The target is AP-4-A phosphorylase from the Terrabacteria group.

Target sequence: MKGEIDMNCLFCNYDRSEIIAENELAFAILDRYPVNEGHTLIIPKRHFANFFEATRDEVIAIYSLMHEVKEMLDIQYEPTGYNVGINIGYDAGQTIMHLHVHLIPRYKGDVEDPRGGIRKLKDELVPYEG

Starting binder sequence: NRPAEKFRRAIAKGYGSKEFLERLLRLALVEYRRERRRARKKKGGSGSPPLMSPREFEREARRLIRRLLRQQQQ

Predicted starting complex, target first:
Amino acid sequence: MKGEIDMNCLFCNYDRSEIIAENELAFAILDRYPVNEGHTLIIPKRHFANFFEATRDEVIAIYSLMHEVKEMLDIQYEPTGYNVGINIGYDAGQTIMHLHVHLIPRYKGDVEDPRGGIRKLKDELVPYEG
Amino acid sequence: NRPAEKFRRAIAKGYGSKEFLERLLRLALVEYRRERRRARKKKGGSGSPPLMSPREFEREARRLIRRLLRQQQQ
């Protein structure tokens, strides 16, 4: 048994029947509490919390898998945009301390005004000149 | 049955290799199992879960994939 597995970690012990895609170093599952239909988590197989601790190979595997999943989501759900994000650390909203990258499909009209996107991370839009 | 309809519409576009279509099926199966669980939990849905089991859904979906791949070979 190689590497870093935490027996109490949800992502270390997840149900393999829920995996929608995987490669050597990463796997993908649908989020249980999706922001929008098709909301997917891209998750390294090794247990670590912080994206900046990823090896180069893990970053490549995560991106490669994300691209693959995006092609699947494009066909299945026909989204019109995407947000990609990572919560790193408690103060950024991380609740499971095993890295998971959010791939969030977006659809026309899913919010009244989509402008700003990630700038709305706090409850209010961070002001900018638009 | 929404997951089955979504999968059927997706492959009707004629996309891709056998490997890609199998990945789409994995996604569809995860959605199908989740939809069955939600249907069982809803008060109004306690008597109307999807008719197909996940295994039957998979068999039907694989038949569609095989038909599509044969059509692409002609």
């Amino acid at each position: 048994m190689k590497g870093e597995i935490d027996m109490n970690c949800l992502f270390c012990n997840y149900d393999r029947s829920e995996i929608i895609a995987e490669n050597e170093l990463a796997f993908a599952i649908l989020d249980r509490y999706p922001v929008n239909e098709g909301h997917t988590l891209i998750i390294p197989k090794r247990h670590f919390a912080n994206f900046f601790e990823a090896t180069r190979d893990e970053v490549i595997a995560i991106y490669s898998l994300m691209h693959e999943v995006k092609e699947m989501l494009d066909i299945q759900y026909e989204p019109t945009g995407y947000n990609v994000g990572i919560n790193i650390g408690y103060d950024a909203g991380q609740t499971i301390m095993h890295l998971h990258v959010h791939l969030i499909p977006r659809y026309k009209g899913d919010v009244e005004d989509p402008r700003g996107g990630i700038r709305k991370l706090k409850d209010e839009l961070v002001p900018y000149e638009g | 049955n929404r997951p089955a309809e979504k999968f059927r519409r997706a492959i009707a576009k004629g996309y891709g290799s056998k490997e890609f279509l199998e990945r789409l099926l994995r996604l569809a199966l995860v959605e199908y199992r989740r939809e069955r669980r939600r249907a069982r939990k809803k008060k109004g849905g306690s008597g109307s879960p999807p008719l197909m089991s996940p295994r039957e859904f998979e068999r039907e979906a694989r038949r569609l994939i095989r038909r599509l791949l044969r059509q692409q070979q002609q």

All structures and binding effects here were computed rather than measured, and may be mistaken.

The first variant made two edits in the binder's second helix, F20Y and L27V. Phe20 had rested against the target's Glu71, Met72 and Ile75, and Leu27 against its Ile20, Leu30, Met72 and Gln76. The variant ranked far worse than the starting design, which remained the reference, the design to beat. No reliable binding mode emerged. An added hydroxyl or a shorter side chain may have spoiled the fit to this largely hydrophobic surface.

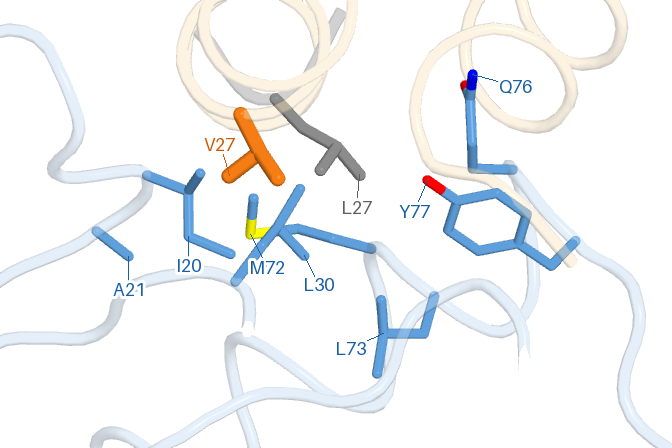
L27V overlaid on the earlier pose near target Ile20, Leu30, Met72 and Gln76, with the old side chain gray, the new one orange and target residues blue. Each close-up shows one of several predicted models, with close polar atoms joined by dashes; the text follows the consensus of the predictions, so the two can differ.

Y15K and R23K came next. Loop residue Tyr15 had touched target Ile75, while Arg23, in the second helix, lay against Glu68 and Met72 and formed a salt bridge with the former. Predicted affinity rose, making this the reference. Lys23 preserved arginine's contacts, whereas Lys15 had no stable partner, so the contacts do not readily explain the gain.

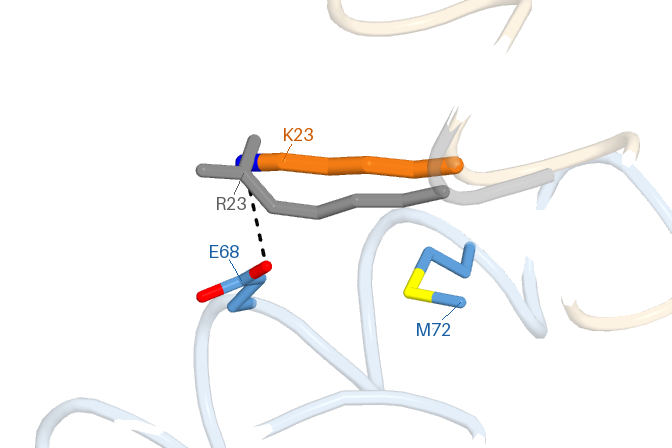
R23K beside target Glu68 and Met72.

P3Q and L25A altered first- and second-helix residues that had no lasting hold on the target. The pair ranked far worse and was dropped. The complex could not be modelled reliably, perhaps because an edit disturbed the binder's own fold.

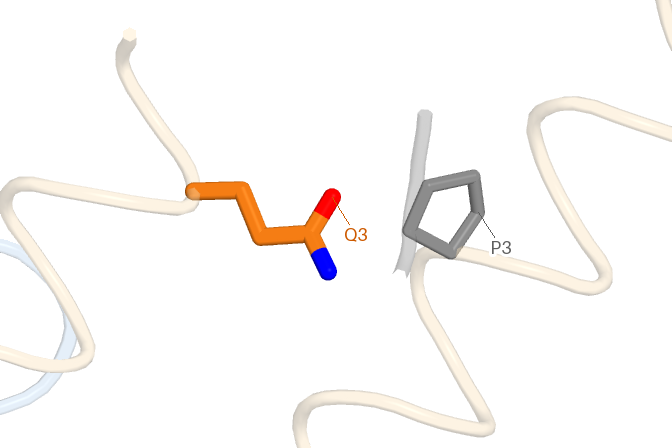
P3Q overlaid on the earlier pose, with no target residue close enough to show.

A10F and K23W replaced first-helix Ala10, which touched target Ile75, and Lys23, the partner of Glu68 and Met72. Predicted affinity fell, and the reference stood. The binder's placement became uncertain. Both rings may have been too bulky, and tryptophan cannot form a salt bridge.

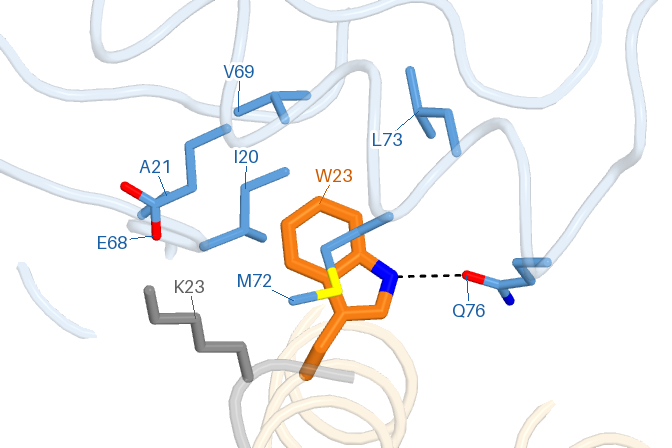
K23W among target Ile20, Glu68, Met72 and Gln76.

E60R reversed a charge in the third helix, where Glu60 had no steady partner on the target. It ranked worse and was discarded. Arg60 found no partner either, leaving the decline unexplained by direct contacts.

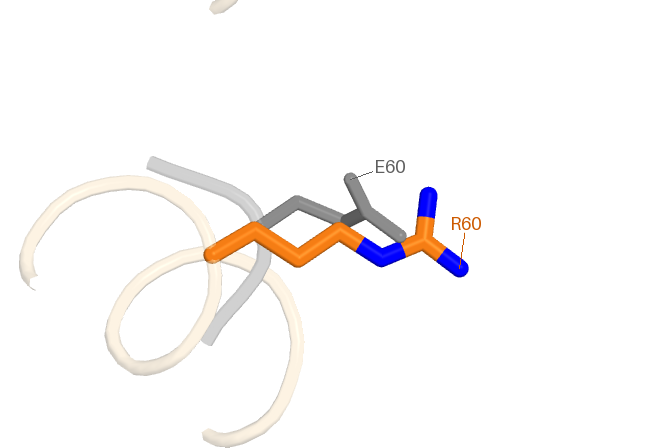
E60R, with no target residue within drawing range.

Another variant combined E31D, R37E and R66E. In the second helix, Glu31 had hydrogen-bonded to target Gln76 and Tyr77, and Arg37 had paired with target Glu18; third-helix Arg66 made no regular contact. This combination ranked better and became the reference. Asp31 kept the bond to Tyr77, Glu66 stayed unengaged, and the binder's new Glu37 formed a salt bridge with target Arg32. Matching that positive charge plausibly helped, though its contribution was not isolated.

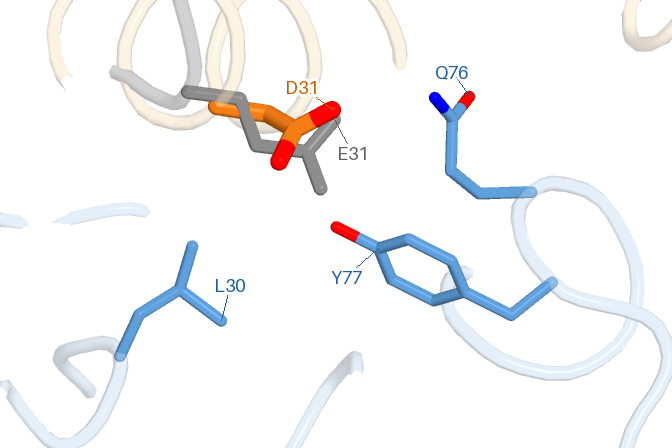
E31D near target Leu30, Gln76 and Tyr77.

R34H was tested alone. Second-helix Arg34 had formed a salt bridge with target Glu18 and bonded to the backbone of Leu30 and Asp31, but it also pressed against the target's positive Arg32. Predicted affinity was higher, and the edit was kept. His34 hydrogen-bonded to Glu18 and lay against Arg32. Being mostly neutral, histidine probably relieved repulsion while retaining a polar link.

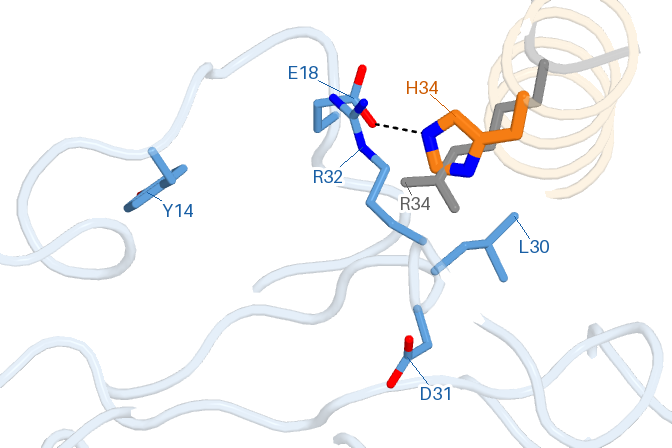
R34H beside target Glu18, Leu30, Asp31 and Arg32.

K6L and R33T each replaced a charged residue. First-helix Lys6 had paired with target Glu37, and second-helix Arg33 with Glu18, besides bonding to the Ser17 backbone. The variant ranked better and took over as the reference. Thr33 had no consistent contact, but Leu6 settled against target Ile75 and Gln76, and binder Arg9 engaged Ile75 and Glu78. Closer packing of the first helix may have outweighed the lost salt bridges, which are often weak when exposed to water.

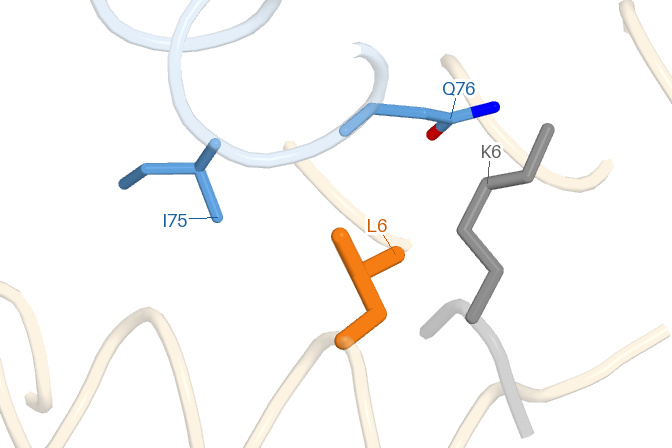
K6L at target Ile75 and Gln76, with the old binder overlaid on the new pose.

A10G and D31M changed the alanine on target Ile75 and the aspartate bonded to Gln76 and Tyr77. Predicted affinity dropped sharply, so neither was retained. Both new residues merely grazed the target, and binder Leu6 slipped from Ile75 and Gln76 to Tyr77. Glycine may have loosened the first helix, while methionine could not replace aspartate's hydrogen bonds.

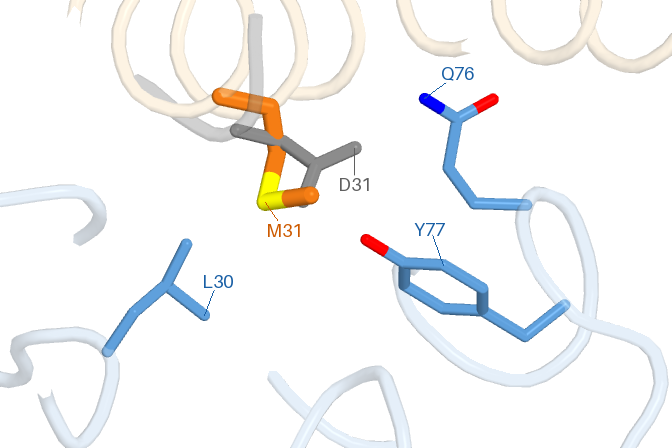
D31M near target Leu30, Gln76 and Tyr77.

R9N, K23R, R26Q and D31T were introduced together. Arg9 had held target Ile75 and Glu78, Lys23 had met Glu68 and Met72, and Asp31 had bonded to Gln76 and Tyr77. Second-helix Arg26 had hydrogen-bonded to the target backbone at Arg16, Ser17 and Ile19. The set ranked far worse and was abandoned. Arg23 preserved lysine's contacts, but Asn9 disengaged, Gln26 lost Arg16, and Thr31 lost Gln76. The shorter side chains likely thinned the polar network, although their effects cannot be separated.

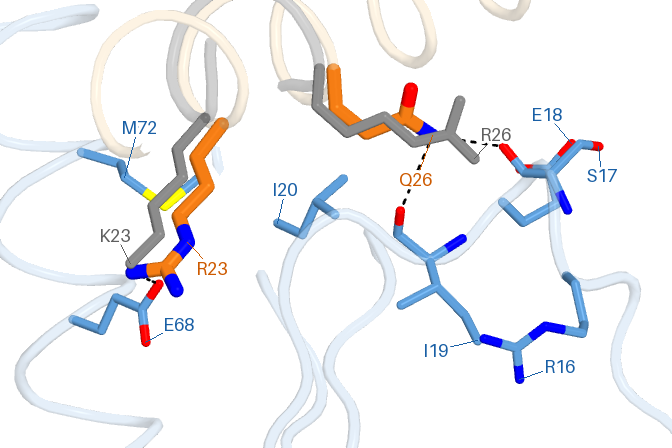
R26Q and K23R near the target's Arg16 to Ile20 stretch, Glu68 and Met72.

R26Y and H34I replaced that backbone-binding arginine and the histidine now bonded to target Glu18 and Arg32. With predicted affinity much lower, the reference was unchanged. No dependable pose was found. Tyrosine lacks arginine's array of hydrogen-bond donors and isoleucine's side chain has none, so either could have been responsible.

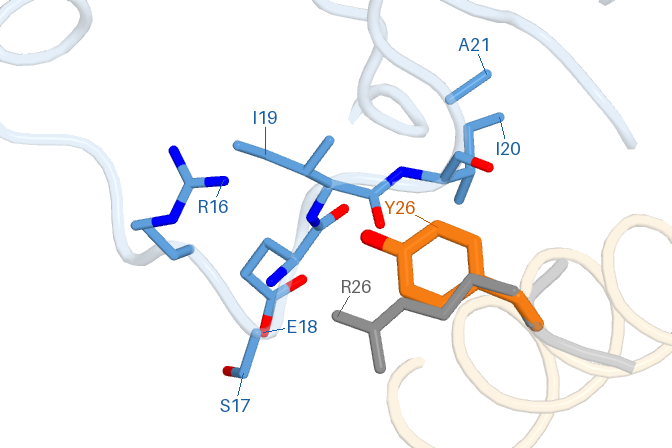
R26Y overlaid on the earlier pose beside target Arg16, Ser17, Ile19 and Ile20.

The next variant carried R2T, K23R, L24V and E35K. Arg2, near the binder's N-terminus, and second-helix Glu35 had lacked steady partners. Lys23 had contacted target Glu68 and Met72, and Leu24 had touched Met72 and Ile75. It ranked better, and all the edits went forward. Thr2 remained free, Arg23 kept the same partners, and Val24 retained only Ile75. Lys35 formed a salt bridge with target Glu37, and binder Asn1 bonded to the Gln76 backbone. These new links may explain the gain; the return to Arg23 suggested that either basic residue served there.

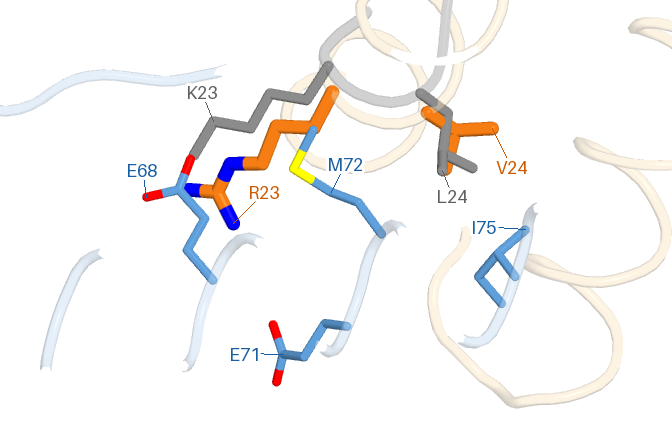
K23R and L24V beside target Glu68, Glu71, Met72 and Ile75.

N1R and R26H both altered backbone-binding residues: Asn1 had reached target Gln76, and Arg26 had spanned Arg16, Ser17 and Ile19. Predicted affinity declined, and the pair was set aside. Arg1 only brushed Gln76, while His26 kept the Ile19 bond and Ile20 packing but lost Arg16 and Ser17. Histidine was probably too short to span that stretch.

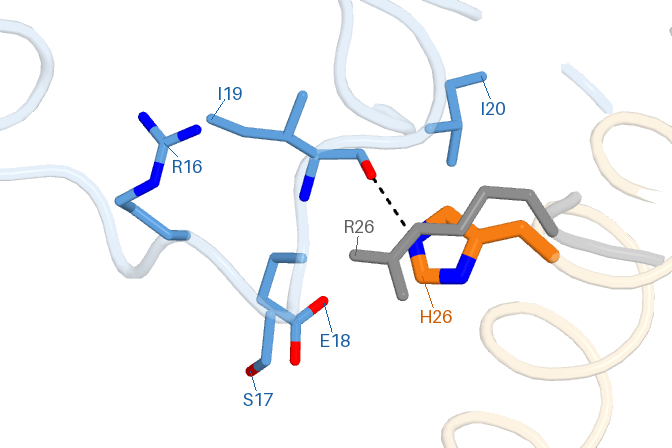
R26H beside target Arg16, Ser17, Ile19 and Ile20.

L6Y, A10L and K15H followed. Leu6 had sat on target Ile75 and Gln76, Ala10 on Ile75, and Lys15 had skimmed Glu71. The variant ranked far below the reference, which stayed. Leu10 still touched Ile75, but Tyr6 kept only Gln76 and His15 had no partner. Binder Asn1 and Arg9 also lost their backbone bonds, suggesting that added bulk displaced the first helix.

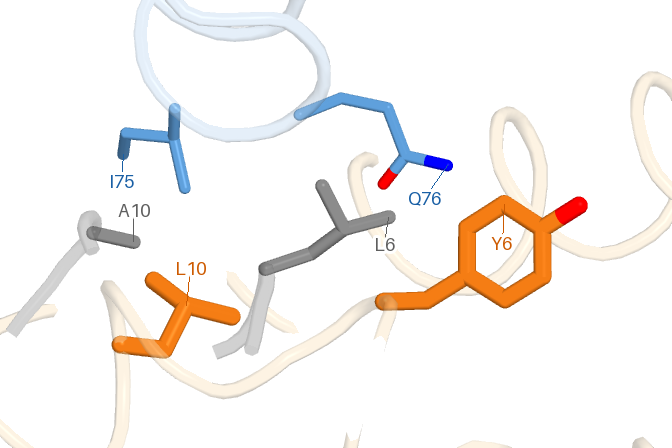
L6Y and A10L at target Ile75 and Gln76, with the old binder overlaid on the new pose.

N1R was then paired with P3Q. Asn1 had bonded to the target's Gln76 backbone, while Pro3 had no regular partner. This ranked worse and was not adopted. Neither new residue engaged the target, so losing the Asn1 bond may have mattered. A pose persisted, showing that P3Q need not cause the collapse seen alongside L25A.

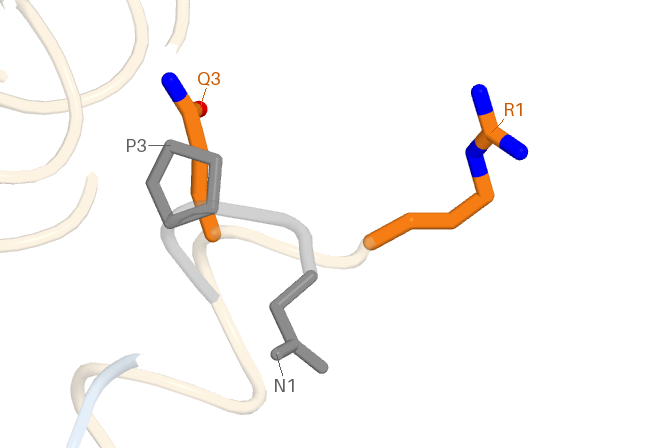
N1R and P3Q, with the old binder overlaid on the new pose and no target residue near enough to show.

L6K and V24L restored starting residues where Leu6 had touched target Ile75 and Gln76, and Val24 had touched Ile75. Predicted affinity was far lower, and both were rejected. Leu24 regained Met72 and Lys6 paired with target Glu37 again, but binder Asn1 lost Gln76 and Arg9 lost Ile75. This supported the inference that Leu6 helped seat the first helix, although V24L could have contributed.

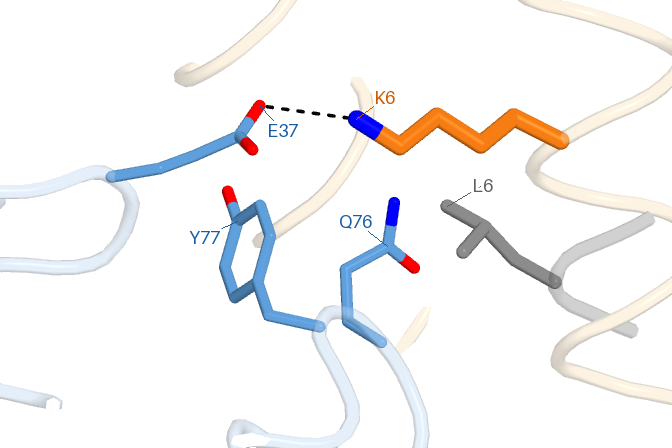
L6K near target Glu37, Gln76 and Tyr77, with the old binder overlaid on the new pose.

The best design overall was the variant that introduced R2T, K23R, L24V and E35K, on top of Y15K, E31D, R37E, R66E, R34H, K6L and R33T. It ranked far better than the start, with a confidently predicted interface.

Final binder sequence: NTPAELFRRAIAKGKGSKEFLERVLRLALVDYTHKRERARKKKGGSGSPPLMSPREFEREARRLIERLLRQQQQ

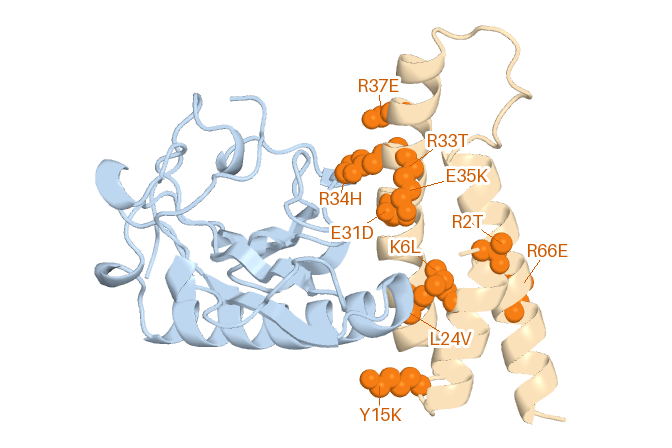
The final complex, with the target pale blue, the binder pale orange and side chains that differ from the start as orange spheres.

The predictions favored closely fitted hydrophobic side chains: binder Leu6, a small Ala10, Phe20 and Val24 around target Ile75, with Leu27 and Val30 on target Ile20. Around this core they favored long hydrogen-bond donors, with Arg26 reaching the target backbone at Arg16, Ser17 and Ile19, and Arg9 reaching Ile75 and Glu78. Binder Asn1 and Asp31 supplied polar links to target Gln76, and Asp31 also to Tyr77.

The preferred charges were largely complementary: lysine or arginine at binder position 23 for target Glu68, lysine at 35 for target Glu37, and glutamate at 37 for target Arg32, with a mostly neutral His34 between target Glu18 and Arg32. The predictions argued against crowding the first helix, shortening Arg9 or Arg26, and putting nonpolar side chains at 31 or 34, though these cautions all came from combined edits.